A phenylalanine on one of the target's helices lay against the starting nanobody, within a site that also offered tyrosines, small greasy side chains and a few charges. The target was the phage gp6-like head-tail connector protein from Eubacteriales, possibly just one domain of it.

Here is the target: MTVSLEEVKLYLRVDSNEEDELITSFIFTIEELCEGVLRRPLTEFAIVPETIKQAILYGVGCLYEQREIADIKAILVFLKSVLFSYRQEEW

And here is the starting nanobody: QVQLVESGGGLVQAGGSLRLSCAASGYTDNIYSMGWFRQAPGKEREGVAAMTGSGRFSLYADSVKGRFTISRDKGKNTVYLQMDSLKPEDTATYYCAAIEVDESGDVYDHWGQGTQVTVSS

This is the structural model for those sequences.
Amino acid sequence: MTVSLEEVKLYLRVDSNEEDELITSFIFTIEELCEGVLRRPLTEFAIVPETIKQAILYGVGCLYEQREIADIKAILVFLKSVLFSYRQEEW
Amino acid sequence: QVQLVESGGGLVQAGGSLRLSCAASGYTDNIYSMGWFRQAPGKEREGVAAMTGSGRFSLYADSVKGRFTISRDKGKNTVYLQMDSLKPEDTATYYCAAIEVDESGDVYDHWGQGTQVTVSS
Repeated sequence: MTVSLEEVKLYLRVDSNEEDELITSFIFTIEELCEGVLRRPLTEFAIVPETIKQAILYGVGCLYEQREIADIKAILVFLKSVLFSYRQEEW
Repeated sequence: QVQLVESGGGLVQAGGSLRLSCAASGYTDNIYSMGWFRQAPGKEREGVAAMTGSGRFSLYADSVKGRFTISRDKGKNTVYLQMDSLKPEDTATYYCAAIEVDESGDVYDHWGQGTQVTVSS
């Protein structure tokens, strides 16, 4: 994981462990989404840019707030545009 | 149907400030997020800032981080973009966008007409 569960819990202001598995699943979902947008694995970065890290935190925040009706397409509208400069050309 | 109206654009000297507003009207119950894009002549439209419907989480492009702040009115579907330390590179038409997710889970994006921001040196 590019961001830790503890970092995400701080960002969400969650102070219990009862949702740890749920939040972890959101992190993996958003990291995979970001890799699709970037067309490259996050592991290619020696140091992950702060903008990519903030995009991951934002996407997890979206899923956490909208748990029952969250839509990846809605999250992608802003993520794609903010991450565009880090995108690798497809070949 | 959701309609978005931007305001607050204008001409300002480098180093100055402007505050953009975007008021959403119509059926606004299903707005998932709101934010700002901009487009300079000859360039592609780029995302500037976004905020969740609750106002709790926000996201910024690298080029504006630390200078621009997105916020919203509680109880209204109005978002603001406070733009400080403006540079000539910030010159663009600024568009408000709202992302709707309806009860069927269909996603719609709504766009305003745009407001011009011009930053002179």

Every structure was modelled, and every verdict on binding was a prediction drawn from those models, with nothing measured. Numbering runs sequentially along each chain, without an antibody scheme.

That phenylalanine was F78. Every swap was made in the binder, on top of the running best, which at first was the starting design.

## S33A

Let's begin in CDR1. What S33A did to predicted binding was weaken it drastically. The serine had only grazed the target's Y58 and F78, yet the mutant found no reliable pose. Perhaps the hydroxyl helped hold the loop's shape, but the contacts didn't explain the loss.

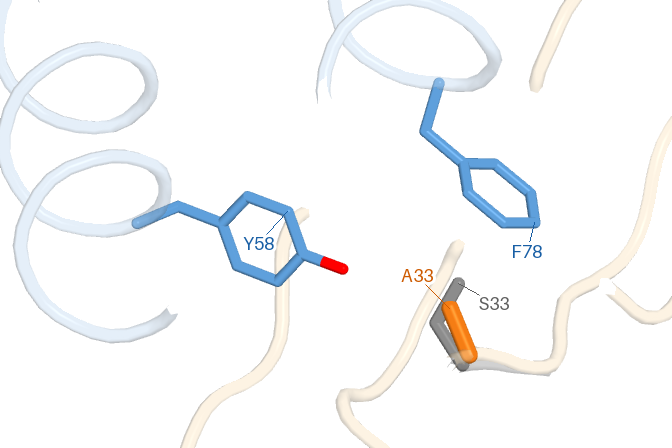
S33A, laid onto the earlier pose, near Y58 and F78, with the old side chain gray, the new one orange and target residues blue. Throughout, dashed lines are the polar contacts of just the one model drawn; the text goes by what most predictions agree on, which may be fewer bonds.

## Y32L

With Y32L included, next door in CDR1, the binder was expected to fall far short of the running best. The tyrosine had rested against the target's C62, Q66, A74 and I75. With leucine, the complex could not be placed with confidence. A shorter side chain with no polar tip may have been unable to span this partly polar patch.

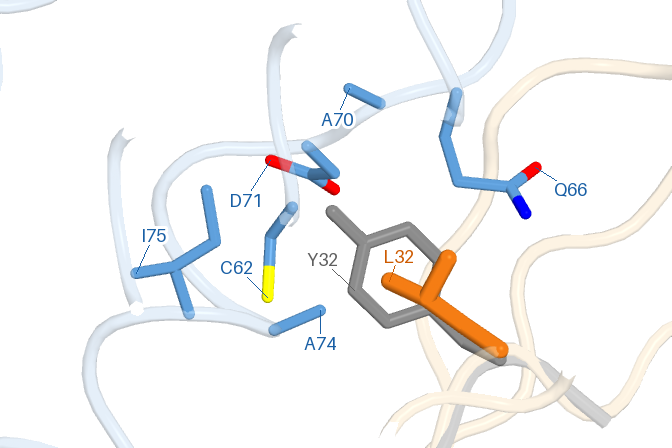
Y32L beside the target's C62, Q66, A74 and I75.

## T52S and S58T

Here's the takeaway for T52S with S58T, both in CDR2: predicted binding improved. The binder's T52 had leaned on the target's Y58, whereas serine hydrogen-bonded to the target's E65. The backbones of the binder's G53 and S54 bonded to E65 too. Binder position 58 only brushed the target's Y11 and Y58, before and after.

A carboxylate welcomes hydroxyl and backbone NH donors, so this network was a plausible cause, though neither swap was tested alone. The pair became the running best.

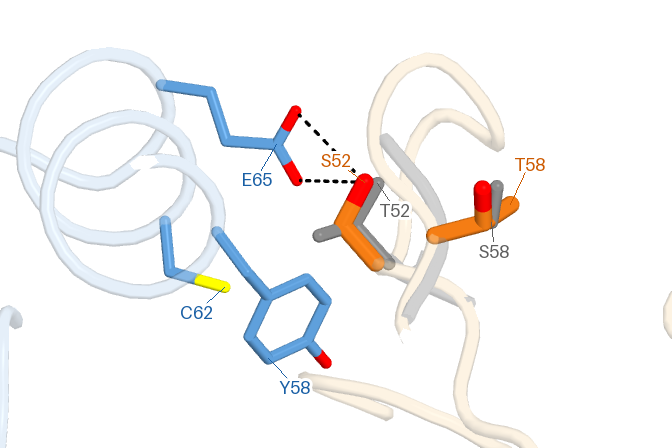
T52S and S58T, with the target's Y58, C62 and E65.

## A50G

The binder bearing A50G, in CDR2, was predicted to engage the target less tightly than the running best did. Alanine's methyl had nestled against the target's Y58 and F78, and glycine hardly reached them. The binder's L59 picked up F78, but its G53 and S54 lost their backbone bonds to E65. Removing the methyl probably left a gap and loosened the loop.

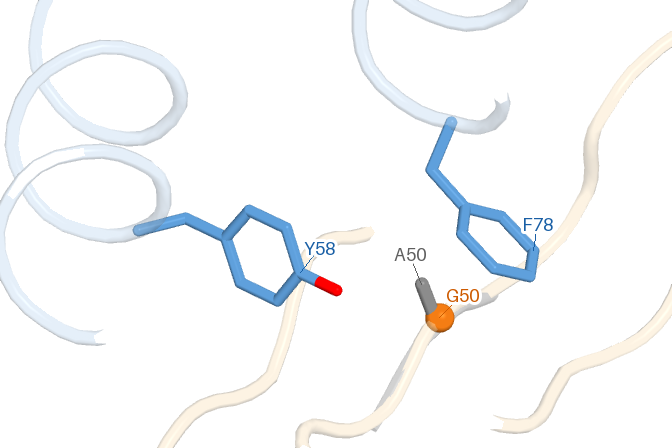
A50G against the target's Y58 and F78.

## A50G and V107L

For A50G paired with V107L in CDR3, the computed call was weaker binding than the running best. Glycine again withdrew from the target's Y58 and F78, and the binder's G53 let go of E65. Valine had contacted the target's D71, K73 and A74, while leucine kept only K73 and A74. The bigger side chain did not rescue the glycine.

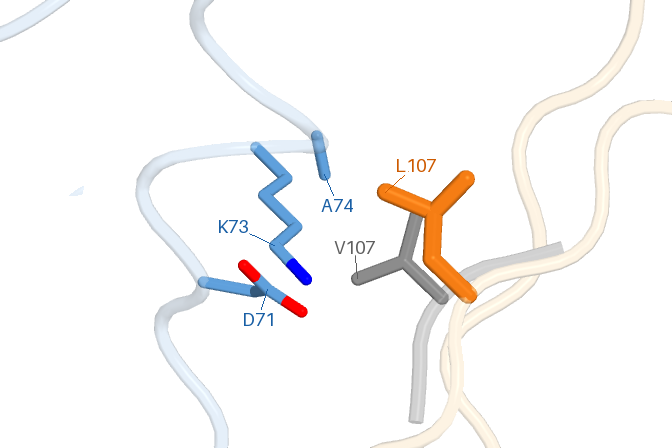
V107L beside the target's D71, K73 and A74.

## A50G and Y108F

What A50G and Y108F together did to modelled binding was weaken it. Position 108, in CDR3, made no lasting contact as either tyrosine or phenylalanine. The packing on the target's Y58 and F78 faded once more, as did the bond from the binder's G53 to E65. Since A50G had lost on its own, it was the likelier cause.

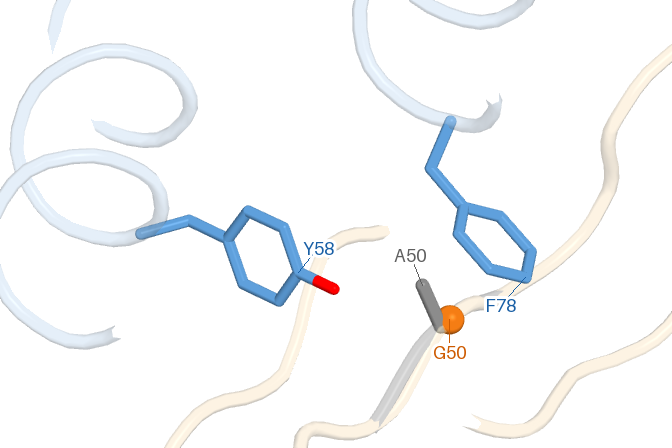
A50G, from the mutant also carrying Y108F, with the target's Y58 and F78.

## S33A on the new background

With S33A added to the revised CDR2, the binder was expected to underperform the running best. This time there was a pose to inspect. Alanine packed against the target's F78, which serine had only skimmed, and the binder's R56 formed a salt bridge with E65. But the binder's S52, G53 and S54 each lost a hydrogen bond to that glutamate. Both tests fit the idea that S33 supported the neighboring loop geometry.

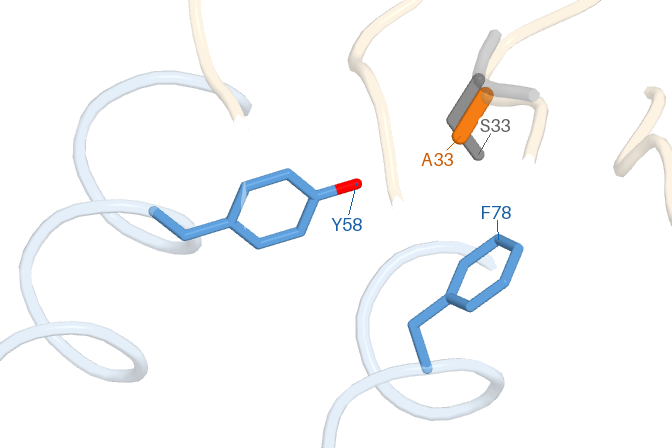
S33A next to the target's Y58 and F78.

## M51F

The takeaway for M51F, in CDR2, was that predicted binding deteriorated. Neither side chain did more than graze the target's Y58. Elsewhere, the binder's G53 lost its bond to E65, and its L59 slipped off the target's Q54. A rigid ring replacing flexible methionine may have nudged the loop out of position.

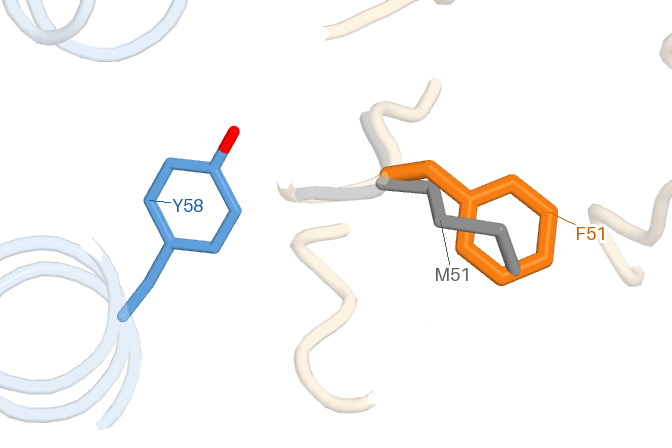
M51F near the target's Y58.

## I99V

The binder bearing I99V, in CDR3, was modelled as engaging the target about as tightly as the running best did. Isoleucine had covered the target's A74 and V77, and valine touched these along with F78. Either branched hydrophobe apparently suited this nonpolar helix face. The running best kept its isoleucine.

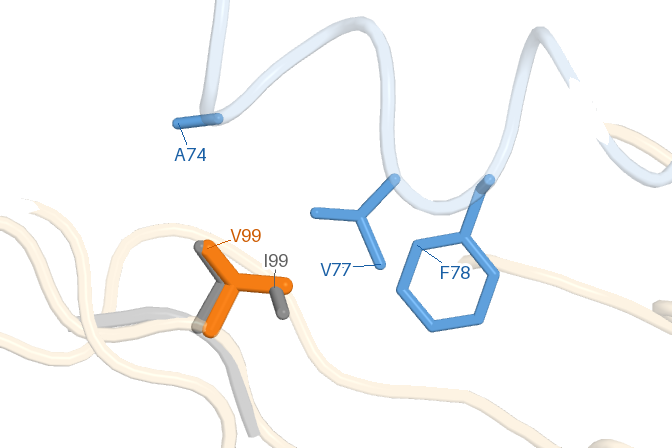
I99V against the target's A74, V77 and F78.

## R56D

For R56D, in CDR2, the computed call was far weaker binding. Arginine had hydrogen-bonded to the backbone of the target's L12, despite sitting near the positive R13. You might have expected a negative charge to help, but no dependable pose emerged. Aspartate is short and cannot donate that bond, and it may also have been repelled by the target's E65.

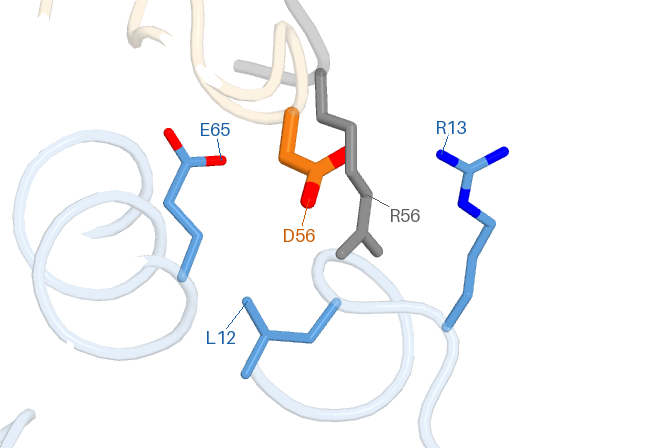
R56D, laid onto the earlier pose, with the target's L12, R13 and E65.

## L59F

What L59F did to predicted binding was leave it about where it was. This CDR2 leucine had lain against the target's Q54, A55, Y58 and V82, and phenylalanine extended that to T51 and F78.

The neighbors shifted, though. The binder's Y32 traded I75 for packing and a hydrogen bond with D71, its F37 moved from F78 to V82, and its G47 lost a backbone bond to S81. Gains and losses seemed to cancel, and leucine stayed.

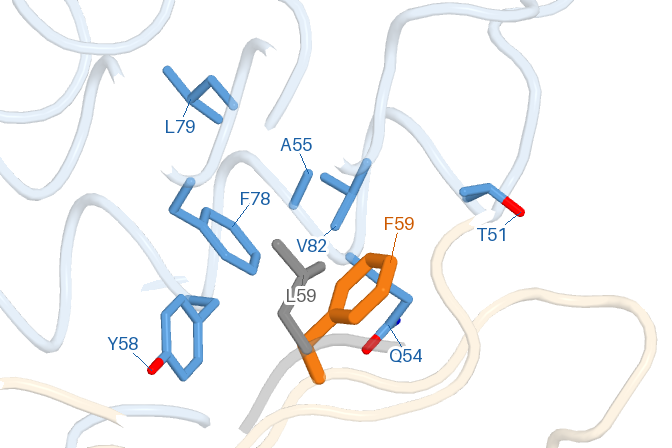
L59F among the target's T51, Q54, A55, Y58, F78 and V82.

## Y32R

With Y32R included in CDR1, the binder was expected to outbind the running best by a wide margin. Tyrosine had packed against the target's C62, Q66, A74 and I75. Arginine lay along Q66 and I69, hydrogen-bonding to Q66 and to the backbone of I69. The binder's S33 also settled onto F78, while its V107 left D71 and K73.

Remember that leucine had fared badly here. Reach and a polar tip, which tyrosine offered and arginine apparently used better, would explain all three residues. Y32R was carried forward.

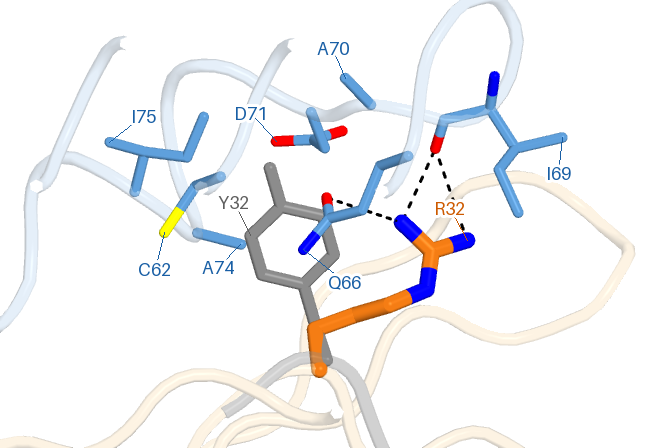
Y32R with the target's C62, Q66, I69, A74 and I75.

## A50F and L59W

The takeaway for A50F with L59W, both in CDR2, was that predicted binding deteriorated sharply. Phenylalanine met the target's Y58 and F78, just as alanine had. Tryptophan kept leucine's partners, added the target's T51 and F78, and hydrogen-bonded to the T51 backbone. The binder's S52 also gained packing and a backbone bond with Y58.

However, the binder's S33 left F78, and its R32 exchanged the bonds to Q66 and I69 for a salt bridge with D71. Two large rings may have crowded the interface and displaced CDR1, though neither could be blamed alone.

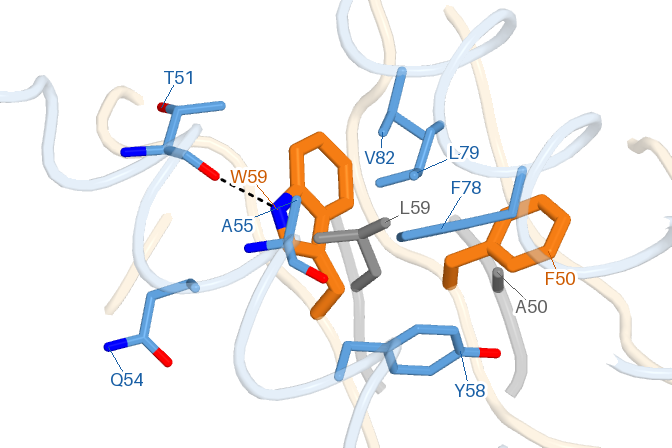
A50F and L59W, with the target's T51, Q54, A55, Y58, F78 and V82.

## D109I

The binder bearing D109I, in CDR3, was predicted to engage the target more tightly than the running best did. Aspartate had scarcely touched the target's V77, and isoleucine packed against it. The binder's I99 gained F78 and its V107 regained K73, although its S33 came off F78. Replacing a charge with a hydrophobe beside a valine likely extended the nonpolar contact. This mutant became the running best.

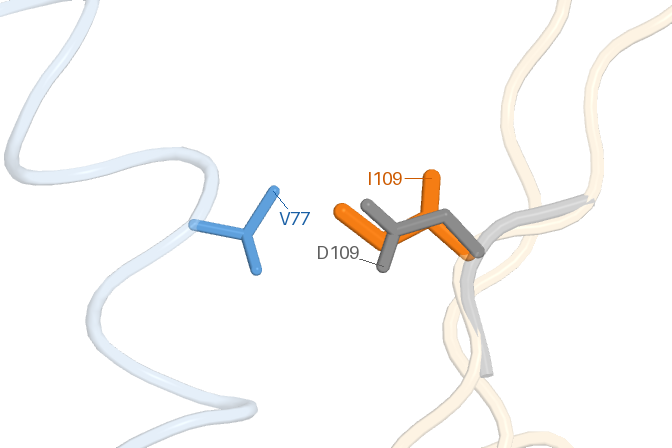
D109I against the target's V77.

## G35I and A50V

For G35I in CDR1 with A50V in CDR2, the computed call was weaker binding. Isoleucine reached the target's V77 and F78, where glycine had only skirted F78. Valine kept alanine's partners, Y58 and F78, and the binder's L59 gained F78.

But the binder's F37 lost that ring, its R32 lost the bond to the I69 backbone, and its G53 lost the one to E65. The combined bulk around F78 may have pushed these anchors away.

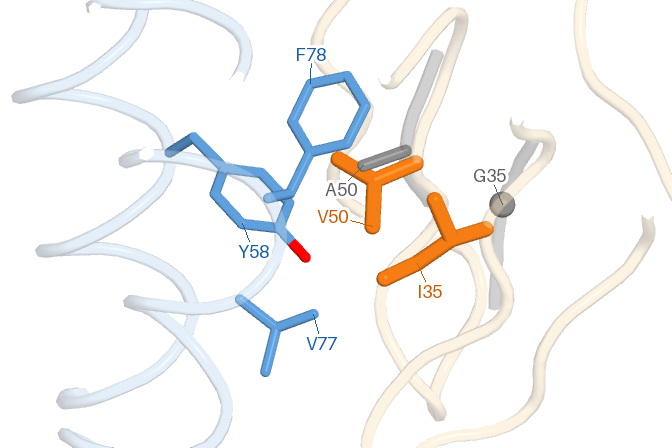
G35I and A50V around the target's Y58, V77 and F78.

## S52T and G105L

What S52T and G105L together did to modelled binding was weaken it. Back in CDR2, threonine kept serine's hydrogen bond to the target's E65 and added packing on Y58 and C62. In CDR3, leucine barely reached the target's D71, much like glycine. These contacts didn't explain the decline, and either swap could have caused it.

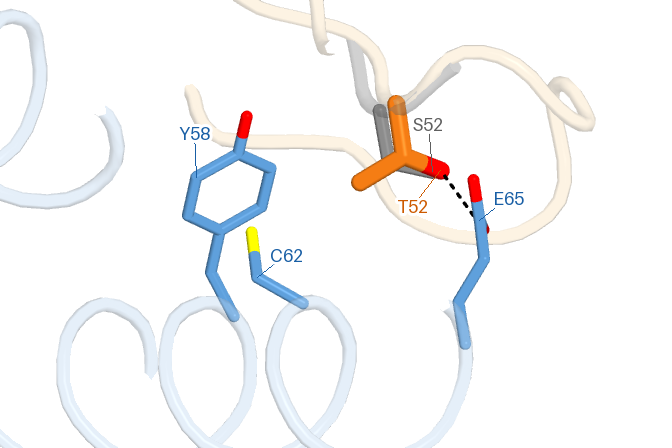
S52T with the target's Y58, C62 and E65.

## What the target wanted

The overall best carried Y32R, T52S, S58T and D109I. It was predicted to bind far better than the start, with a confidently modelled interface.

Here is its sequence: QVQLVESGGGLVQAGGSLRLSCAASGYTDNIRSMGWFRQAPGKEREGVAAMSGSGRFTLYADSVKGRFTISRDKGKNTVYLQMDSLKPEDTATYYCAAIEVDESGDVYIHWGQGTQVTVSS

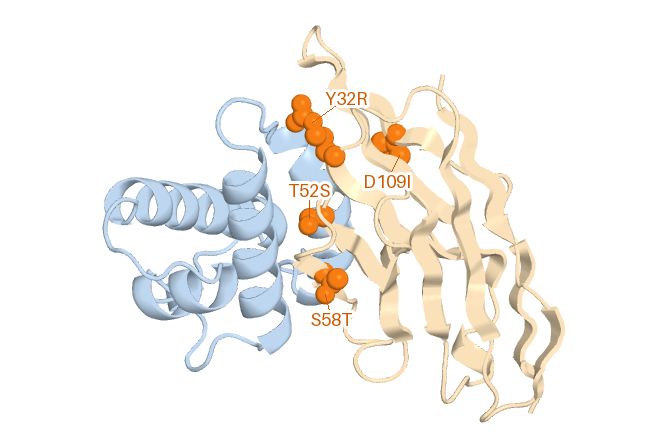
The whole final complex, with the target pale blue, the binder pale orange and side chains that differ from the start as orange spheres.

So what did the predictions favor? Against the target's Y58 and F78, they favored a small alanine at binder position 50, with leucine or phenylalanine at 59. Along the target's A74, V77 and F78, they favored branched hydrophobes: isoleucine or valine at 99, and isoleucine at 109.

The polar parts of the site called for donors. The binder's R32 served Q66 and the I69 backbone, its S52, G53 and S54 surrounded E65, and its R56 reached the L12 backbone. Other binder contacts were never varied, including F57 against Y11, L12 and Y58, F37 against F78 and S81, and the framework's D62 bonding to T51 and Y86.

The predictions argued against leucine at binder position 32, aspartate at 56, glycine at 50 and paired bulky swaps around F78. They also favored keeping the binder's S33 and M51, little as those touched the target. Extra packing tended to disappoint when it came at the cost of hydrogen bonds to the target's E65, Q66 or I69.